# Side-chain swaps in a nanobody against a Victivallales HPt domain

The site on this target, an HPt domain-containing protein from Victivallales, posed a problem of mixed chemistry. Its helices and a short loop set greasy side chains beside acidic and polar ones, so a binder had to cover hydrophobic surface without burying polar groups unpartnered. All structures and binding outcomes here were predicted by modelling, and none was measured.

Target sequence: MNEQFRAHLAGTLGIDDAELQDELIAEYKRTVTDSIAQMKEAAAAVDFERLRRLGHALKGCALNIGHPAAHECSLGIENGAKESDIAACNARIAELIRLAAELE

Starting nanobody (VHH): EVQLQASGGGLVQPGGSLRLSCAASGIRSTLYAMSWYRQAPGKQREVVATIKINGDTNYQDSVEGRFTISRDMAKNTVYLQMNSLKPEDTAVYFCNAKLLLGPDEDYWGQGTQVTVSS

This is the structural model for those sequences.
Amino acid sequence: MNEQFRAHLAGTLGIDDAELQDELIAEYKRTVTDSIAQMKEAAAAVDFERLRRLGHALKGCALNIGHPAAHECSLGIENGAKESDIAACNARIAELIRLAAELE
Amino acid sequence: EVQLQASGGGLVQPGGSLRLSCAASGIRSTLYAMSWYRQAPGKQREVVATIKINGDTNYQDSVEGRFTISRDMAKNTVYLQMNSLKPEDTAVYFCNAKLLLGPDEDYWGQGTQVTVSS
Repeated sequence: MNEQFRAHLAGTLGIDDAELQDELIAEYKRTVTDSIAQMKEAAAAVDFERLRRLGHALKGCALNIGHPAAHECSLGIENGAKESDIAACNARIAELIRLAAELE
Repeated sequence: EVQLQASGGGLVQPGGSLRLSCAASGIRSTLYAMSWYRQAPGKQREVVATIKINGDTNYQDSVEGRFTISRDMAKNTVYLQMNSLKPEDTAVYFCNAKLLLGPDEDYWGQGTQVTVSS
């Protein structure tokens, strides 16, 4: 996974400093973990506006780091929230949890 | 929390110059881009110039060749050198920043007034 992220940072964003890439990848992994925790809380409260904001934010992070699978999950959470579809949001949160485990 | 502090505005005659500064503090995440926007009375806020983390710059057509955006990465400060100022450049100028890995939201500083008048 890390090499995929480094290639995207260099090729798409012009960020080819290895130390900066490592810092950004570490920041992304922390962001995913924190976002999942907050998404679980928002889903339990059926807080669609919070789910929409969390999905939108993580979608942007996933795009910039080069993580298409997480981008799709985050978009799904955002769209599920806009449609007030808690089941769709929960399904995508479960997928995101599996993707986060793969970042190890 | 990211905070932006803009300064350098003032009153200047046509043909004159001003240099705006915007210092960012509270940075815990990498900034992707910093921009200058302006808003004239009764008009929508519009982008004037942008500088990205990789050094790429972009300018509104009406200011290209007259304005130069630059940065000091050590100070997390962006500058807008404004030369050959025209009355049409009169506006409140705002600085803006975007995080690379964070909410897809803009961070805004307070505006600084630029007035170009005889």

Numbering runs sequentially along each chain and follows no antibody scheme. Every swap was in the binder, and target residues are labelled as such. Each variant was built on and compared with the working design, the best one up to that point.

## 1. L101M

L101, in CDR3, lay against target L24, E27, Y28 and C61. With L101M, the target was predicted to find the binder an essentially unchanged partner. Methionine gave up target L24 and reached target I65, apparently an even trade of hydrophobic contacts. The swap was not kept.

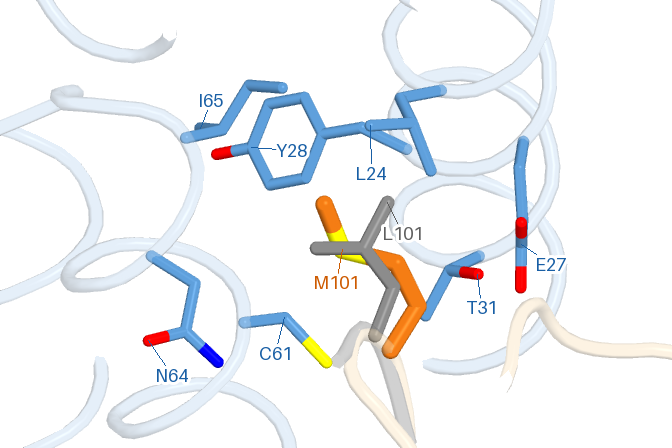
L101M beside target L24, Y28, C61 and I65, with the old side chain gray, the new one orange and target residues blue. Here and below, any dashes link polar atoms that lie close in one sampled model; a bond that most other predictions lack is treated as absent in the text.

## 2. L101Q + D104S

This variant replaced the same leucine along with CDR3 neighbour D104, which only grazed target H56. Predicted binding was worse than for the working design, and the pair was dropped. No reliable bound arrangement emerged. An amide may have suited the leucine's greasy surroundings poorly, though D104S could also have contributed.

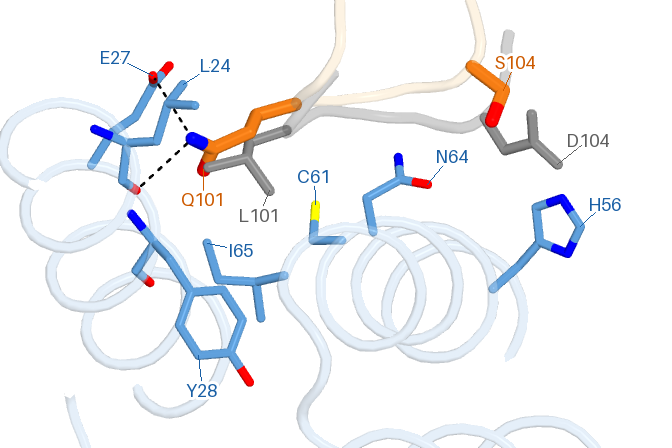
L101Q + D104S with target L24, Y28, H56 and C61.

## 3. T30V + L101I

T30, in CDR1, rested on target L24, and L101 still had its original contacts. For binding, the pair was computed to be about neutral, and it was not kept. Isoleucine preserved the leucine's contacts and added target I65, while valine only brushed target L20. Binder S29 lost a hydrogen bond to target E27, and binder R28 came near the like-charged target R30. Gains and losses may have cancelled.

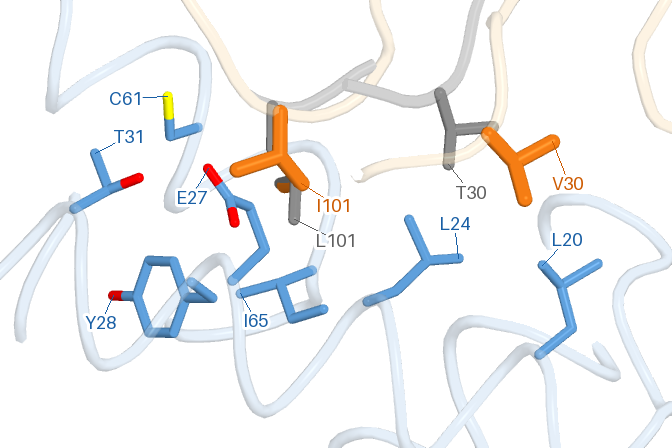
T30V + L101I with target L20, L24, Y28 and I65.

## 4. T30N + E105F

T30 leaned on target L24, whereas E105 in CDR3 had no lasting contact. The modelled hold on the target became tighter, and this became the working design.

F105 settled onto target A57, G60 and C61, and binder L100 gained target L13. N30 hardly reached target L24, and binder S29 lost its bond to target E27. The ring was the likelier source of the gain, since small residues leave a helix face open to a flat side chain, but it was not tested alone.

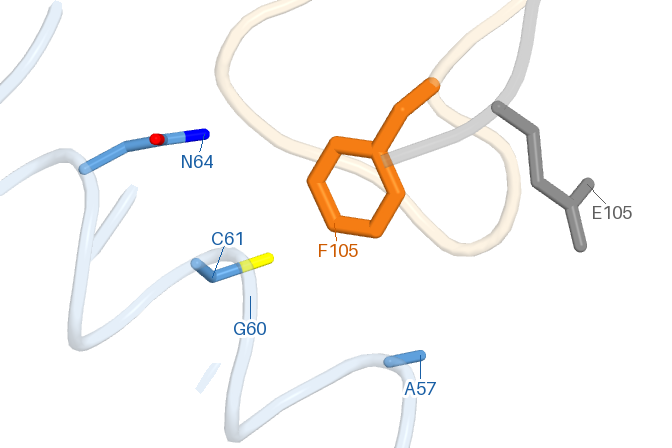
E105F over target A57, G60 and C61, with the old binder laid onto the new pose.

## 5. N30T + L101M

N30 was skimming target L24, and L101 sat against target L24, E27, Y28 and C61. The predicted outcome was a gain of affinity, and both swaps were carried forward.

The restored threonine regained target L24 and made a backbone hydrogen bond to target E27. M101 again exchanged target L24 for I65, and binder Y32 packed on target L13 and bonded to its backbone. Since L101M had been neutral earlier, the threonine or the combination probably mattered.

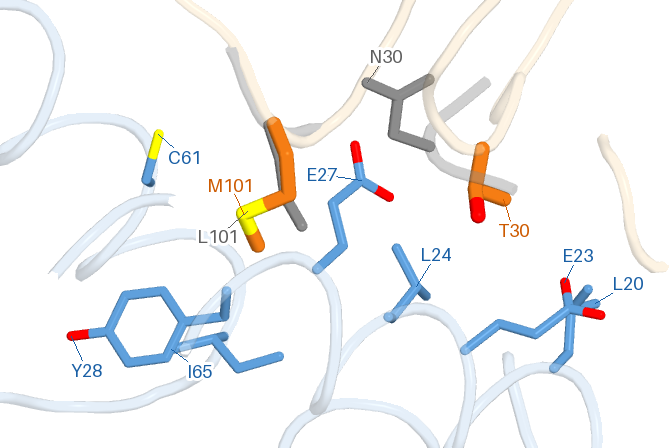
N30T + L101M with target L24, E27, Y28, C61 and I65.

## 6. S29H + L100Q

S29 in CDR1 barely met target E27. L100 in CDR3 nestled against target L13, L24 and N64, and its backbone hydrogen-bonded to that asparagine. With these swaps, the target was expected to find the binder a far looser partner, so they were discarded. Modelling gave no dependable complex. A polar amide between two target leucines was a plausible cause, although S29H was not separately examined.

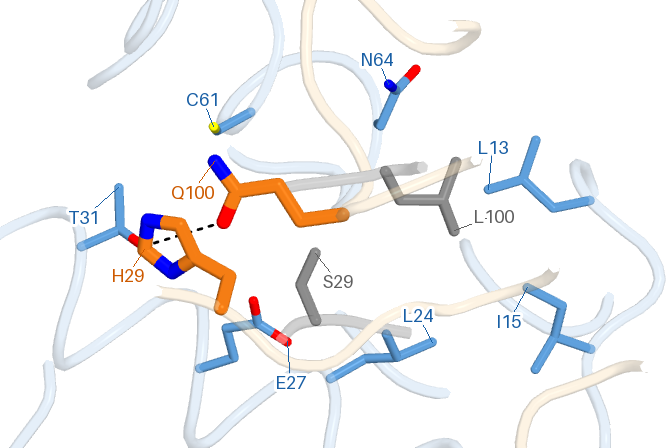
S29H + L100Q with target L13, L24, E27 and N64.

## 7. R28I + F105T

R28 in CDR1 had marginal contact with target E27, while F105 covered target A57, G60 and C61. Predicted binding fell far below that of the working design, which was retained. The binder could not be placed with confidence. Losing the ring seemed the larger change, because threonine could cover little of that patch.

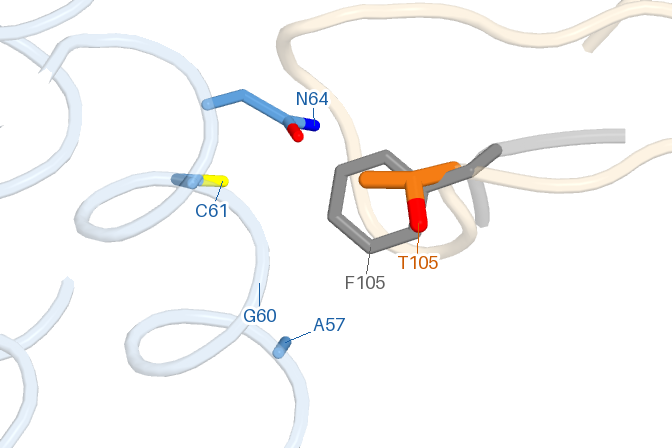
F105T beside target A57, G60 and C61.

## 8. I53L + L100K

I53 in CDR2 touched target L20, and L100 lay among target L13, L24 and N64. The pair was computed to be strongly detrimental and was dropped. No convincing pose was found. Burying lysine's charge among leucines probably cost more than exchanging isoleucine for its isomer.

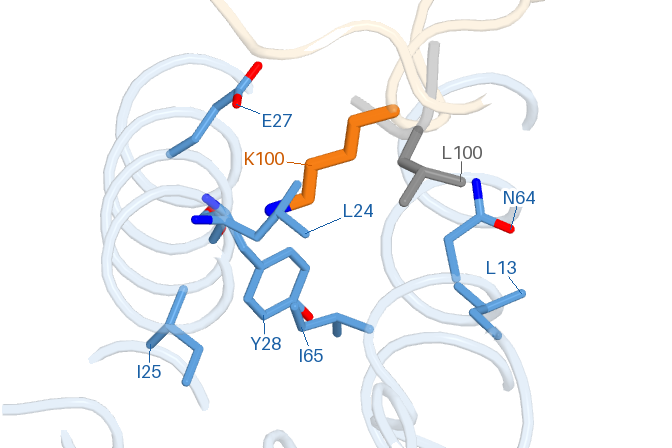
L100K near target L13, L24 and N64, with the variant laid onto the earlier design's pose.

## 9. S29A + N54Y + L100M

S29 grazed target E27, N54 in CDR2 hydrogen-bonded to the backbone of target G14, and L100 contacted target L13, L24 and N64. The predicted hold became far looser, and none of the swaps was kept. The binding geometry was left uncertain. Tyrosine may have crowded the target loop, or methionine may have fitted less well than leucine.

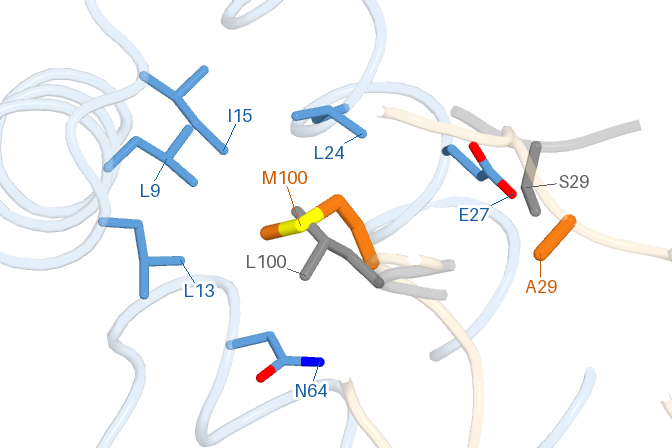
S29A + L100M with target L13, L24, E27 and N64.

## 10. N54T

N54 was again replaced, this time alone, at its hydrogen bond to the backbone of target G14. A gain of affinity was predicted, and the swap entered the working design.

T54 only lightly touched target G14 and I15, and binder Y32 lost both its packing and its bond to target L13. These contacts did not explain the gain. A compact side chain may simply have sat more easily beside the loop.

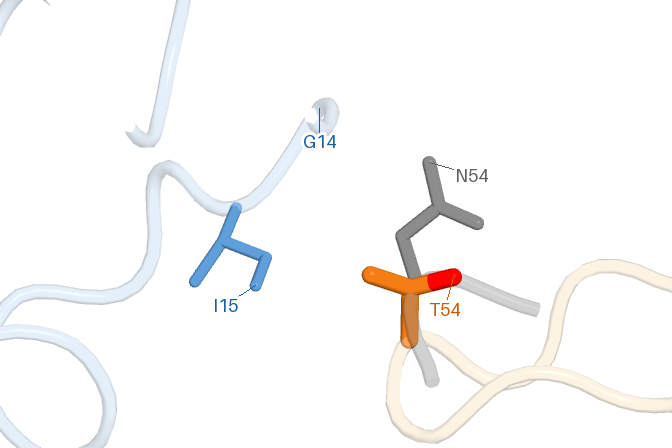
N54T beside target G14 and I15.

## 11. R28T + S29K + K98E

In the working design's model, S29 hydrogen-bonded to target E27, while R28 and CDR3 residue K98 had no persistent contacts. With all three swapped, the target was predicted to find the binder a tighter partner, and the set was carried forward.

T28 and E98 made no steady contact, and K29 barely reached target E27. Altered electrostatics or loop shape might have helped, but the contacts offered no explanation and no single swap could be credited.

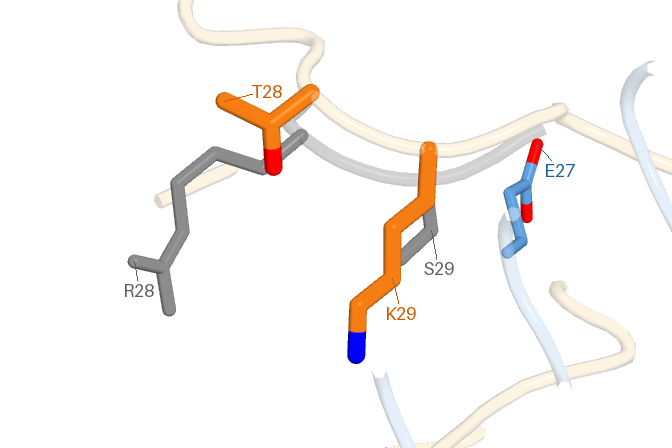
R28T + S29K near target E27.

## 12. T30K + F105A

T30 rested on target L24 and bonded to target E27 through both backbone and side chain. F105 lay across target A57, G60 and C61. Predicted binding was far worse than for the working design, and the pair was discarded.

K30 packed on target L20, E23 and L24, formed a salt bridge with target E23 and kept only the backbone bond to target E27. Binder K29 and I53 also gained packing, but A105 lost hold of the target. The new contacts apparently could not make up for the missing ring and threonine hydroxyl.

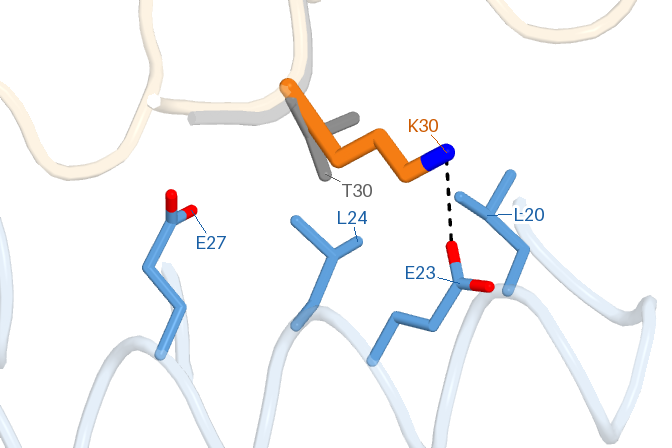
T30K with target L20, E23, L24 and E27.

## 13. A33S

A33, in CDR1, had no regular contact with the target. The swap was computed to be detrimental and was not kept. Serine made no contact either, so the interface did not account for the loss. The hydroxyl may have disturbed the binder's own packing.

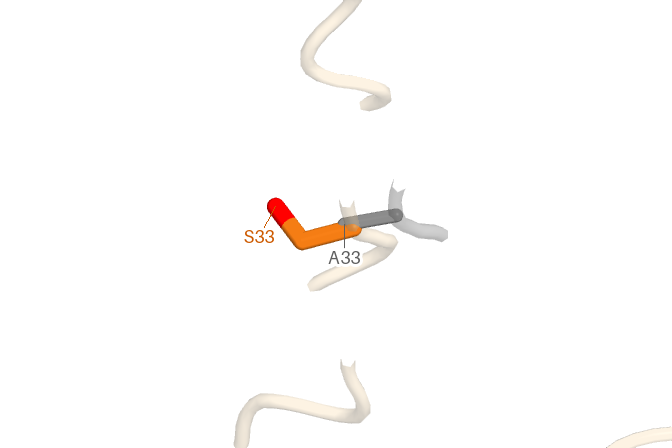
A33S, with no target residue close enough to be drawn.

## 14. Y32F + P103W + F105H

Y32 in CDR1 now leaned on target I15. In CDR3, P103 brushed target A57 and F105 covered target A57, G60 and C61. The modelled hold became much looser, and the set was dropped.

F32 kept target I15 and W103 found target R53 and L54, but H105 only skimmed target G60 and C61. The smaller, more polar ring probably covered the patch poorly, and removing proline may also have changed the loop's shape.

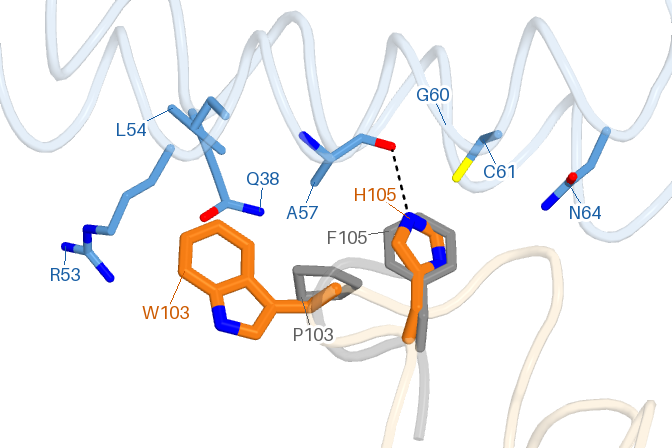
P103W + F105H with target R53, L54, A57, G60 and C61.

## 15. K29Y + Y32K + L100M

K29 grazed target E27, Y32 touched target I15, and L100 packed on target L13, L24 and N64. The prediction was a large loss of affinity, so the working design stood.

Y29 packed on target E27, and K32 left target I15 to hydrogen-bond with target N64, while binder I53 picked up target I15. M100 kept both target leucines and its backbone bond but no longer packed on target N64. Poorer fit at binder positions 32 and 100 was a plausible cause.

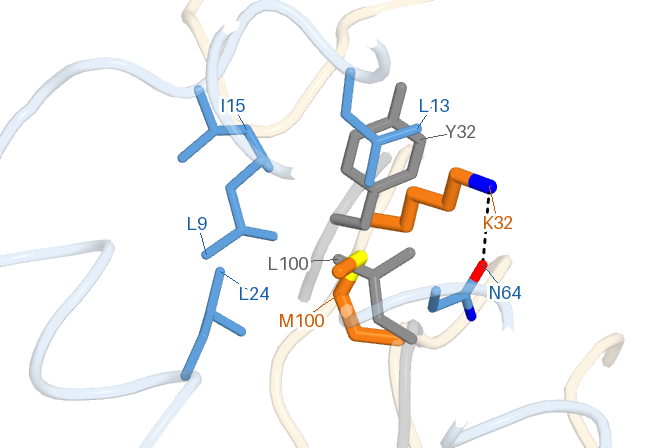
Y32K + L100M with target L13, I15, L24 and N64.

## 16. T54P + F105Y

T54 now sat against target I15, and F105 against target A57, G60 and C61. The target was expected to find this variant a much looser partner, and it was set aside. No trustworthy complex was obtained. Proline could have distorted CDR2, or tyrosine's hydroxyl could have lacked room or a partner.

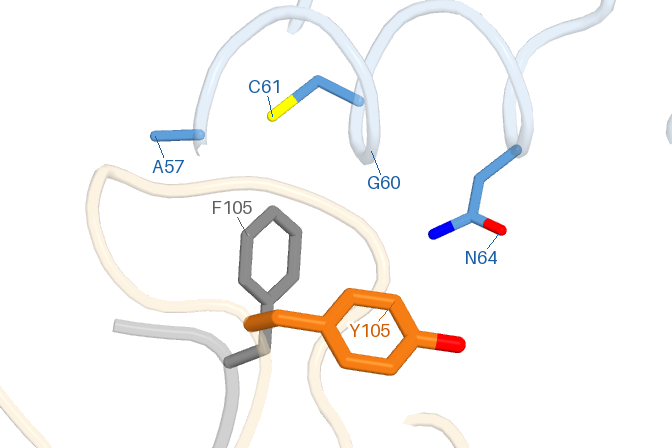
F105Y beside target A57, G60 and C61.

## 17. T54N + M101F

T54 contacted target I15, and M101 contacted target Y28, C61 and I65. Computed binding was far poorer than for the working design, and neither swap was kept.

F101 added target L24 and E27, and binder I53 gained target I15, but binder T30 lost both hydrogen bonds to target E27. N54 barely met target L13 and G14. The bulky ring may have displaced CDR1, though undoing the favorable N54T probably contributed too.

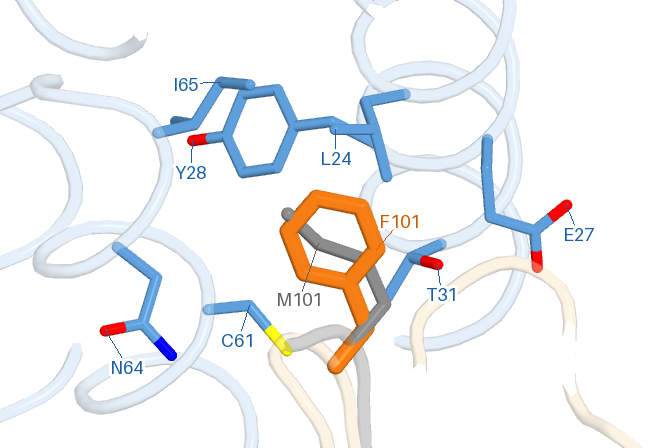
M101F among target L24, E27, Y28, C61 and I65.

## 18. Y32E

Y32 rested on target I15. Its replacement alone was predicted to be strongly detrimental and was discarded.

Glutamate found no stable contact. Binder I53 took up target I15, and binder T30 packed on target E27 but lost both hydrogen bonds to it. The ring probably both covered hydrophobic surface and held CDR1 in position, and a carboxylate would also be unwelcome near an acidic helix.

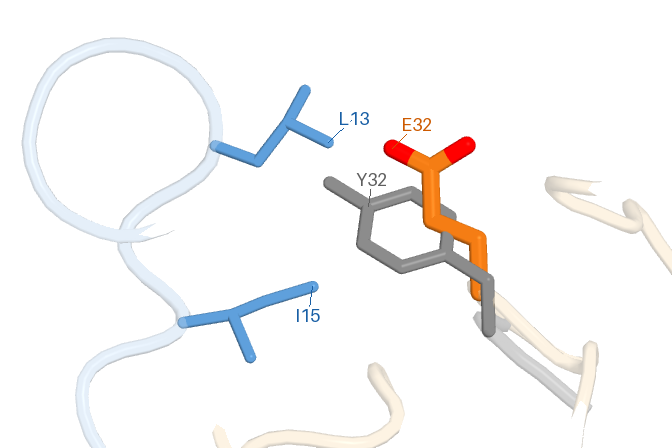
Y32E near target L13 and I15.

## 19. L100A

L100 packed against target L13, L24 and N64, with a backbone bond to the last. The predicted hold became looser, and the swap was not kept.

Alanine preserved the backbone bond but lost all the packing, while binder Y32 and I53 picked up target L13 and I15 respectively. This isolated the value of the leucine side chain, which apparently filled space that its neighbours could not fully cover.

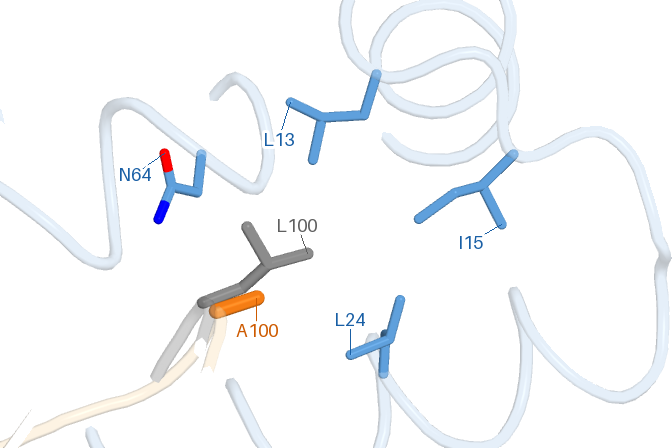
L100A with target L13, L24 and N64.

## The final design

Variant 11 was the best overall, with a confidently modelled interface and far better predicted binding than the start. It differed from the starting nanobody by R28T + S29K + N54T + K98E + L101M + E105F.

Final sequence: EVQLQASGGGLVQPGGSLRLSCAASGITKTLYAMSWYRQAPGKQREVVATIKITGDTNYQDSVEGRFTISRDMAKNTVYLQMNSLKPEDTAVYFCNAELLMGPDFDYWGQGTQVTVSS

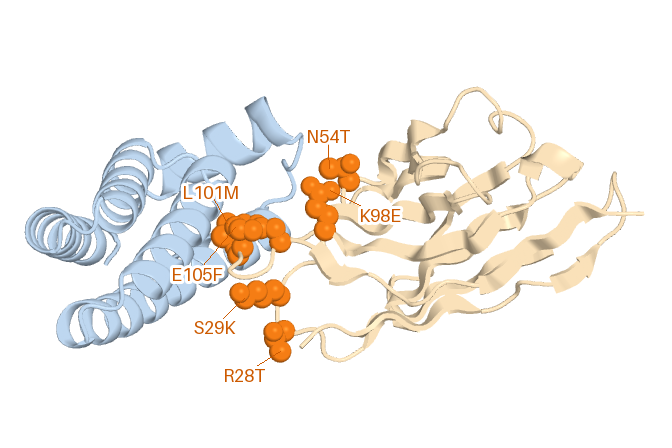
The whole final complex, with the target pale blue, the binder pale orange and side chains that differ from the start as orange spheres.

## What the predictions favored

The predictions favored a hydrophobic CDR3 with three anchors. Binder position 100 did best with leucine against target L13, L24 and N64. Position 101 accepted methionine, leucine or isoleucine against target Y28 and C61. Position 105 did best with phenylalanine over target A57, G60 and C61, although every replacement of that ring came with other swaps.

Around these anchors, the models favored threonine at binder position 30 for hydrogen bonds to target E27, and tyrosine at 32 and a compact threonine at 54 against target I15. Binder I53 rested on target L20, and alanine was preferred to serine at binder position 33.

The changes to avoid, by these predictions, were charge at binder position 32 and loss of bulk at 100. Less certainly, the same went for polar residues or methionine at 100, glutamine or phenylalanine at 101, tyrosine or proline at 54, and smaller or more polar residues at 105. Extra contacts elsewhere, even a salt bridge, did not make up for a lost anchor.